Biochemist: The starting design is an antibody Fv: VH: QVQLQESGPGLVKPSETLSLTCTVSGGSVSDDRYDWGWIRQPPGKGLEWIGSIDASRITAYNPSLKSRVTISVDTSKNQFSLKMNSMTAADTAVYYCARERVDVIRRRGITIDYWPDYWGQGTLVTVSS VL: QSALTQPPSVSGAPGQRVAISCTGSSANIEAGALIHWYQQLPRTAPKLLIYGSNKRPSGVPDRFSGSQSGTSASLVITGLQPEDEADYFCQSYDSKRDVHVFGTGTKVTVL

Its target is bacterial large ribosomal subunit protein bL17: MIKNTGHRKLGKTGSHRRAMLNNMATSIILHEQVETTVAKAKEVRRVVDNLVTLAKNGQNLQVKDTLKDKVAYKKLFEVLASRYEKRPGGFTRIYRAGKRPGDNAEVAIIKLVD

Predicted structure:
Amino acid sequence: MIKNTGHRKLGKTGSHRRAMLNNMATSIILHEQVETTVAKAKEVRRVVDNLVTLAKNGQNLQVKDTLKDKVAYKKLFEVLASRYEKRPGGFTRIYRAGKRPGDNAEVAIIKLVD
Amino acid sequence: QVQLQESGPGLVKPSETLSLTCTVSGGSVSDDRYDWGWIRQPPGKGLEWIGSIDASRITAYNPSLKSRVTISVDTSKNQFSLKMNSMTAADTAVYYCARERVDVIRRRGITIDYWPDYWGQGTLVTVSS
Amino acid sequence: QSALTQPPSVSGAPGQRVAISCTGSSANIEAGALIHWYQQLPRTAPKLLIYGSNKRPSGVPDRFSGSQSGTSASLVITGLQPEDEADYFCQSYDSKRDVHVFGTGTKVTVL
């Protein structure tokens, strides 16, 4: 079997998208809401929900793989893990906000639940 | 036109669990434009929001009731439900189900505008021995 | 729990104008939040009367109007009619606390 190193690595588009989602998750943790497209909101919801779950379980190393910002990291463990201690999952909500001028992408607000 | 109808027992004994169901017609509980909520009104008194559930099954609850409330959805029956544990006489009220609508307002930043737009007829629940 | 404050009652003769205030505080109501209004006829469910501060749903007469400045709002009924005798509630959403907040309610009496 021919070794194909290009197919075993995530492409630059995939790495760029993961970095963008991680930055958006950081913003959600810091500011508790973000405006984005509906498609991106659904993707980043999974990232944020996983980060909160990891923090509730004390999984510090796995959180650091995703969340590089020190202030966001501290808030996640010291504030959000406690806030959601009794919530088993679903830590964000998505609110549809109409269409964006220019490309008509459907816009959403993604927001941490209380 | 969407219509909502509450069903469940009208009498509940103290310490027992209230279970109510809201049947939706003319619309779908899976419609992600709307949330589905429960609101109660003690006789002769004001309205108190109990909680809501969205199409992704994310719940929000009134903090004063959160420890004893569960809201759920059954998409196959086009219904959503309320369970409230540990009922007392203070929980005697008319219970309404409602559809909730959202809009995002962009004036000086972003504000969520969120309100019940259609209500069921209500069902009286009395908590008595 | 936070509440929106309304006068307990107002009254007017048929044909007159009545106004109902609804006042919150910034601690209870997020800045920029809009106030909605409900009419509750005797022994019936609430019905949406005004949404988004000043918009009427289809079927609501134009003698009902709403206005808002900050966290204070007003519902005005002109040309008061006997069928307007009801309880009126304001409502807003507190997005910081993720709660719906209802006003204390106002009974309108037609003399």

How does the antibody sit?

Structural biologist: Every structure and outcome here reflects a computed view of the interface, with nothing measured at the bench. Numbering is sequential along each chain; H: and L: mark heavy- and light-chain residues, and target residues are unprefixed.

H:D32 forms a salt bridge with R96, while H:D35 and H:D54 pair with R93. CDR-H3 lays valines and isoleucines across Y95, A97 and I109, and CDR-L3 reaches K111 and D114. Each candidate is compared with the reference, the best design so far.

Biochemist: H:A60 has no steady contact, and H:I110 rests against E35 and I109. Do H:A60L and H:I110P undermine predicted binding?

Structural biologist: No, they build on it, giving a new reference. H:L60 reaches R93 and V113, H:P110 keeps only I109, and H:I58 gains a backbone hydrogen bond to R93. Leucine may fill unused space, though neither substitution is isolated.

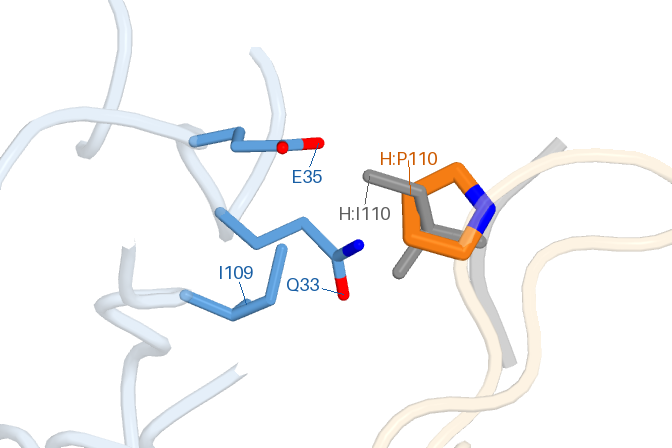
H:I110P near Q33, E35 and I109, with the old side chain gray, the new one orange and target residues blue. These views use one predicted model apiece and draw its polar contacts as dashes; the text goes by what most predictions agree on, which may be fewer bonds.

Biochemist: H:R106 forms a salt bridge with E35. Does modelled binding rise after H:R106Y?

Structural biologist: Yes, it rises, and the substitution stays. Tyrosine lies against E35 and R100 and hydrogen-bonds to both. A neutral, polar ring probably suits these oppositely charged neighbours better than arginine does.

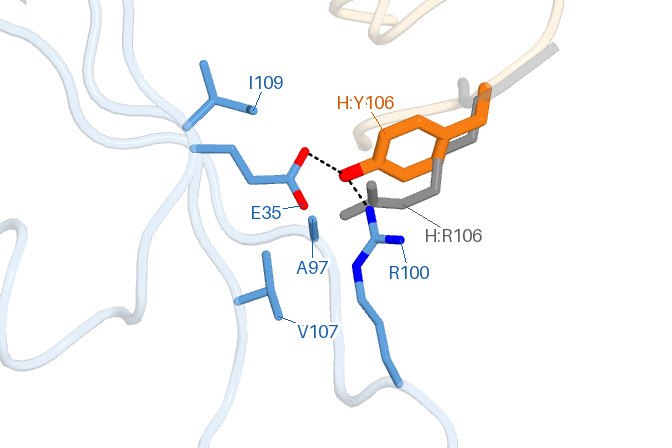
H:R106Y near E35, A97 and R100.

Biochemist: H:Y114 hydrogen-bonds to R93, H:D117 has no steady contact, and L:K96 grazes D114. With H:Y114I, H:D117E and L:K96R, do we lose affinity?

Structural biologist: No, we are predicted to gain it, and all three carry forward. H:I114 only brushes R93 and Y95, the other two engage no more than before, and H:D32 now nestles against R96. These contacts don't clearly explain the gain.

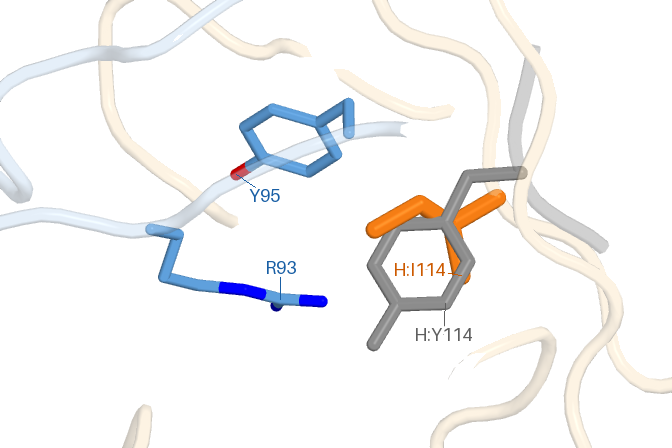
H:Y114I near R93 and Y95.

Biochemist: H:S56 grazes R45, H:L60 rests on V113, and L:D98 pairs with K111 while touching D114 and hydrogen-bonding to its backbone. Should I expect H:S56D, H:L60I and L:D98P to leave binding intact, or change it?

Structural biologist: Expect a change, much for the worse, so the reference stands. H:D56 gains a salt bridge with R45, but H:I60 merely skims R93, L:P98 loses both polar interactions, and H:T59 loses its backbone hydrogen bond to R87. Those losses probably outweigh the new bridge.

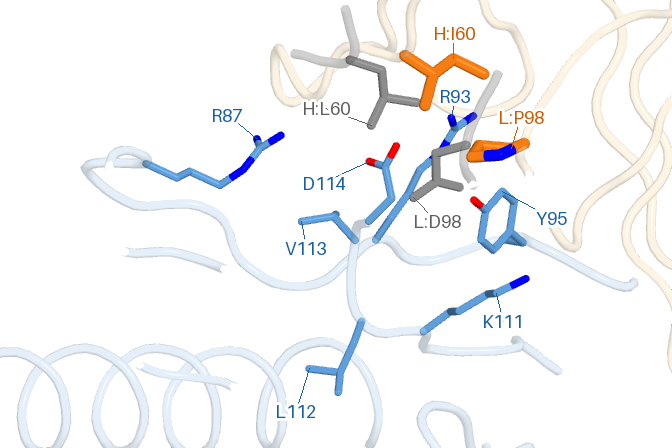
L:D98P and H:L60I near R93, K111, V113 and D114.

Biochemist: H:L60 sits against V113, and H:P110 against I109. Do H:L60R and H:P110G undermine what the reference does well?

Structural biologist: Yes, predicted binding suffers badly, and both are dropped. H:R60 brings positive charge near R93, while H:G110 hardly reaches Q33 and I109. The H:Y106 hydrogen bond to E35 and the L:D98 bridge to K111 disappear. Repulsion and a looser loop could both contribute.

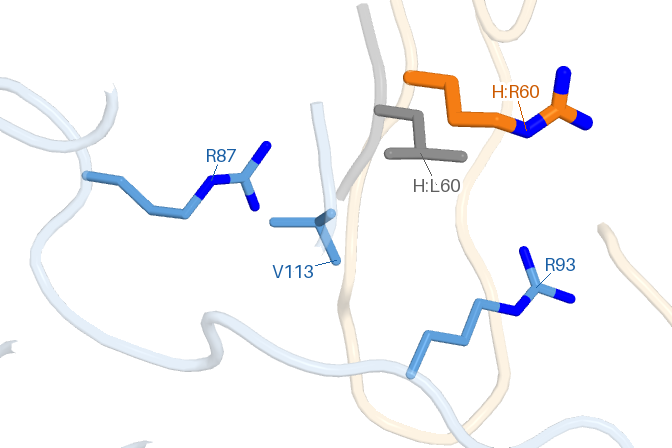
H:L60R near R87, R93 and V113.

Biochemist: H:S56 still only brushes R45. Does computed binding rise after H:S56D alone?

Structural biologist: Yes, it rises, and this becomes the reference. The aspartate settles against R45 in a salt bridge, so charge pairing is the likely cause. Its earlier companions, one or both, probably caused that candidate's decline.

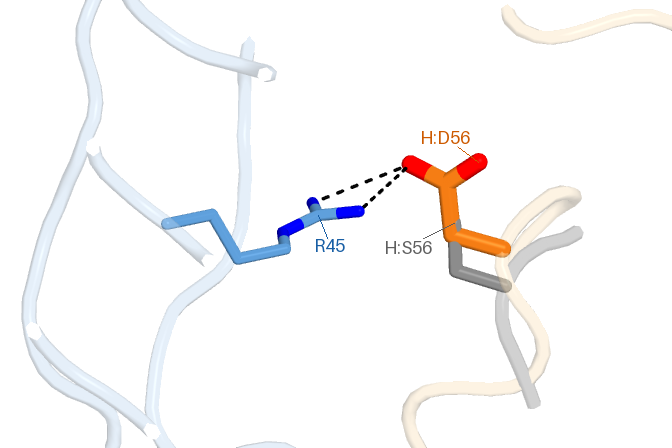
H:S56D beside R45.

Biochemist: H:D32 pairs with R96, and H:D56 with R45. If we make H:D32L and H:D56K, do we lose affinity?

Structural biologist: Yes, predicted affinity falls sharply, so both aspartates stay. Neither replacement holds a steady contact. Losing two salt bridges probably costs more than a new backbone hydrogen bond from H:P110 to Q33 returns.

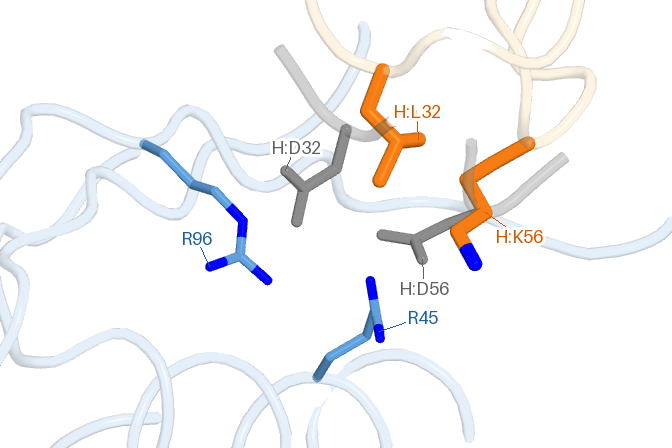
H:D32L and H:D56K with R96 and R45.

Biochemist: H:Y106 touches A97 and hydrogen-bonds to E35, L:R97 skims D114, and L:D98 holds K111 and the D114 backbone. Should I expect H:Y106L, L:R97K and L:D98E to preserve binding, or change it?

Structural biologist: The prediction is a change for the worse, and none is kept. H:L106 retains only A97, and L:K97 still skims D114. L:E98 keeps the backbone bond and meets V113, but loses K111. The missing polar interactions are plausible causes.

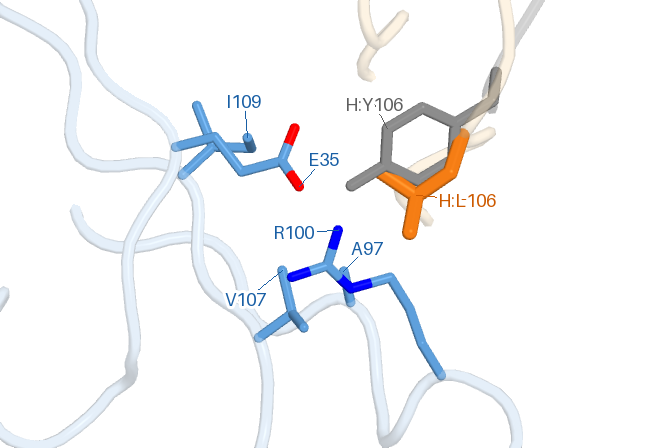
H:Y106L near E35, A97 and R100.

Biochemist: H:L60 lies against R93 and V113. Does H:L60F undermine the reference?

Structural biologist: Yes, modelled binding weakens, so leucine remains. Phenylalanine touches the same residues, so contacts alone don't explain it; perhaps the rigid ring fits less comfortably.

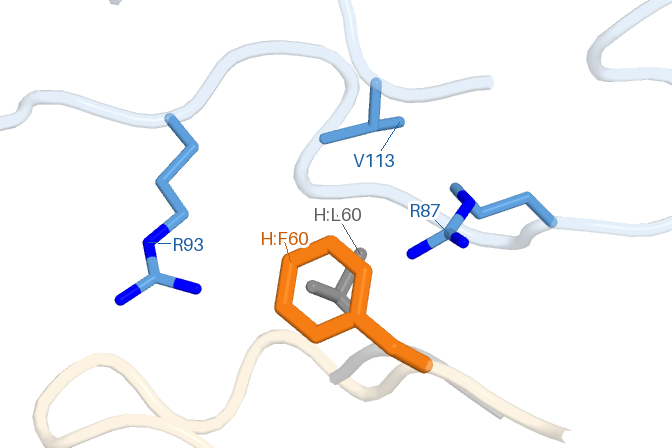
H:L60F near R87, R93 and V113.

Biochemist: H:R33, H:W36 and L:Y93 all lack steady target contacts. Does binding rise after H:R33Y, H:W36Q and L:Y93F?

Structural biologist: Yes, it is predicted to rise, and all three join the reference. In CDR-H1, H:Y33 leans on R96 and hydrogen-bonds to E106, while the other two remain unengaged. Tyrosine may suit R96 better than another arginine does, but its contribution isn't isolated.

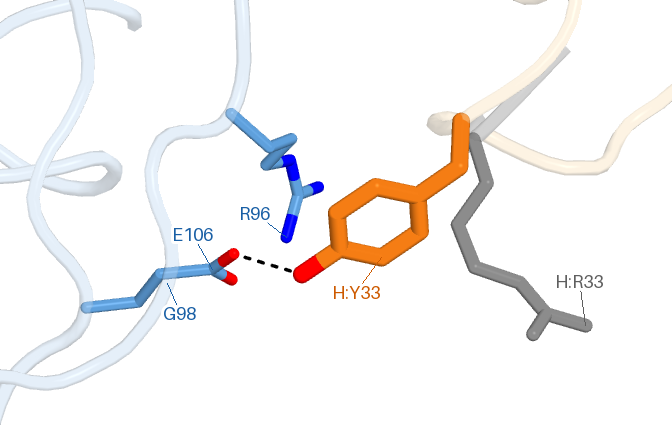
H:R33Y near R96, G98 and E106.

Biochemist: H:Y33 meets R96 and E106, H:D35 pairs with R93, and H:L60 touches R93 and V113. Do H:Y33T, H:D35S and H:L60F cost us affinity?

Structural biologist: Yes, computed affinity falls steeply, and the reference holds. H:T33 and H:S35 have no steady partners, and H:F60 keeps only R93. The drop exceeds that from H:L60F alone, suggesting the lost CDR-H1 contacts matter too.

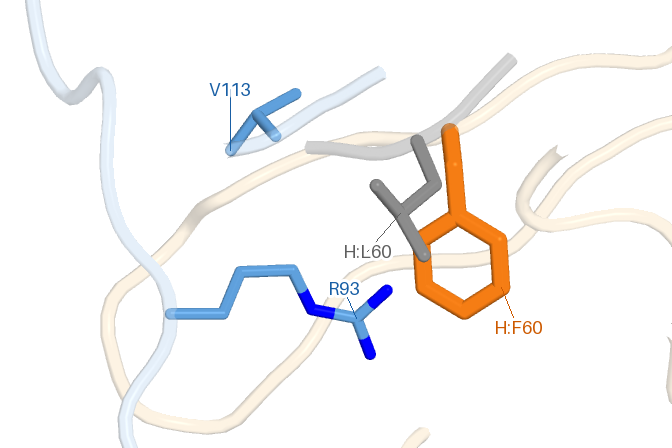
H:L60F beside R93 and V113.

Biochemist: With H:L60 against R93 and V113, should I expect H:L60D to leave binding intact, or change it?

Structural biologist: Expect a change for the worse, so leucine stays. Aspartate only grazes R87 and R93, forming no salt bridge, and H:K66 now sits near the like-charged R87. This position seems to reward nonpolar fit over charge.

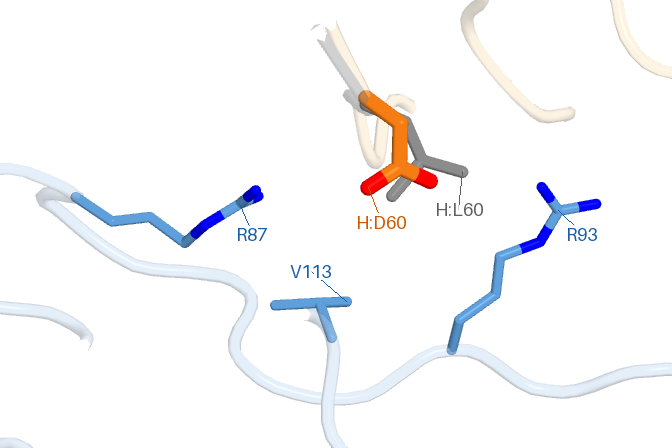
H:L60D near R87, R93 and V113.

Biochemist: H:D56 pairs with R45, H:L60 meets R93 and V113, and L:S95 has a backbone hydrogen bond to K111. Do H:D56S, H:L60M and L:S95A undermine that arrangement?

Structural biologist: Yes, predicted binding is far weaker, and the candidate is set aside. H:S56 scarcely reaches R45 and H:M60 only brushes R93, whereas L:A95 keeps the backbone bond. The heavy-chain losses are the likelier explanation.

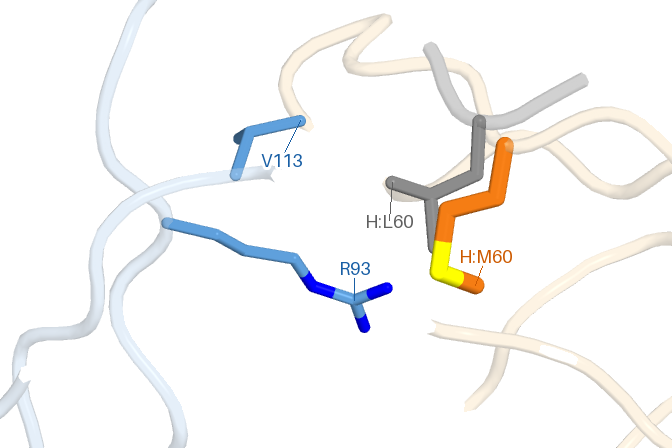
H:L60M beside R93 and V113.

Biochemist: In CDR-H3, H:V104 covers Y95, A97 and I109. Does modelled binding rise after H:V104F?

Structural biologist: No, it falls a long way, so valine stays. Phenylalanine keeps A97 and I109 but loses Y95, and H:Y106 no longer presses against E35 and A97. The bulky ring probably disturbs how the loop sits.

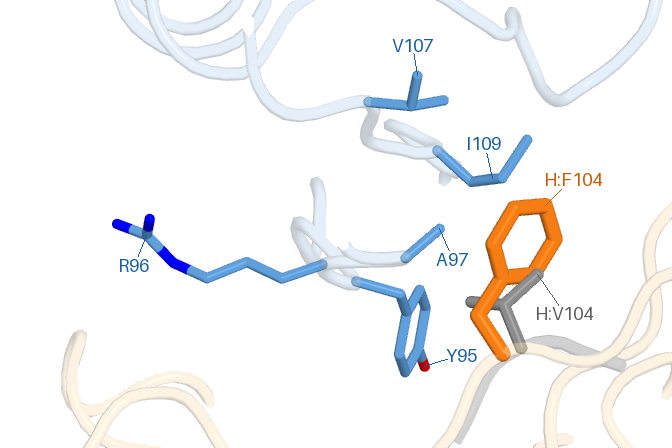
H:V104F near Y95, A97 and I109.

Biochemist: Which design is best overall?

Structural biologist: The one carrying H:R33Y, H:W36Q, H:S56D, H:A60L, H:R106Y, H:I110P, H:Y114I, H:D117E, L:Y93F and L:K96R. Its predicted binding is far better than the starting design's, and its interface is confidently modelled.

Its sequence is: VH: QVQLQESGPGLVKPSETLSLTCTVSGGSVSDDYYDQGWIRQPPGKGLEWIGSIDADRITLYNPSLKSRVTISVDTSKNQFSLKMNSMTAADTAVYYCARERVDVIYRRGPTIDIWPEYWGQGTLVTVSS VL: QSALTQPPSVSGAPGQRVAISCTGSSANIEAGALIHWYQQLPRTAPKLLIYGSNKRPSGVPDRFSGSQSGTSASLVITGLQPEDEADYFCQSFDSRRDVHVFGTGTKVTVL

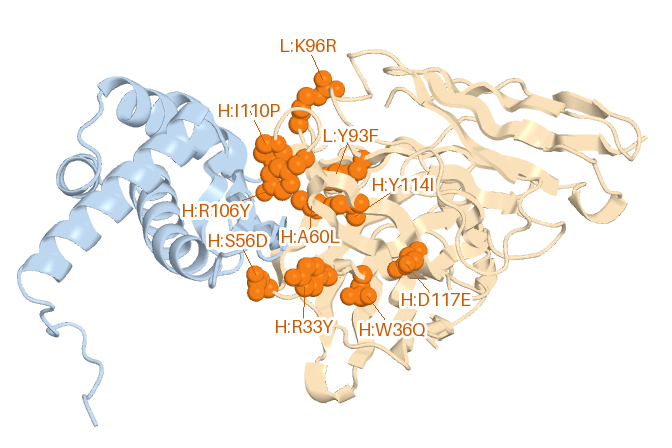
The whole final complex, with the target pale blue, the binder pale orange and side chains that differ from the start as orange spheres.

Biochemist: What does this target want from a binder?

Structural biologist: The predictions favor aspartates facing its arginines: H:D32 at R96, H:D35 and H:D54 at R93, and H:D56 at R45, with L:D98 similarly meeting K111. They favor tyrosine where acidic and basic residues adjoin, at H:106 and probably H:33. They also favor modest nonpolar side chains, with H:V102, H:V104, H:P110 and H:I112 over the Y95, A97 and I109 patch, and leucine at H:60 against R93 and V113.

They argue against giving up those salt bridges, placing positive charge beside the target's arginines, or putting phenylalanine at H:104. Every candidate that replaces H:L60 fares worse, although only phenylalanine and aspartate are tried alone.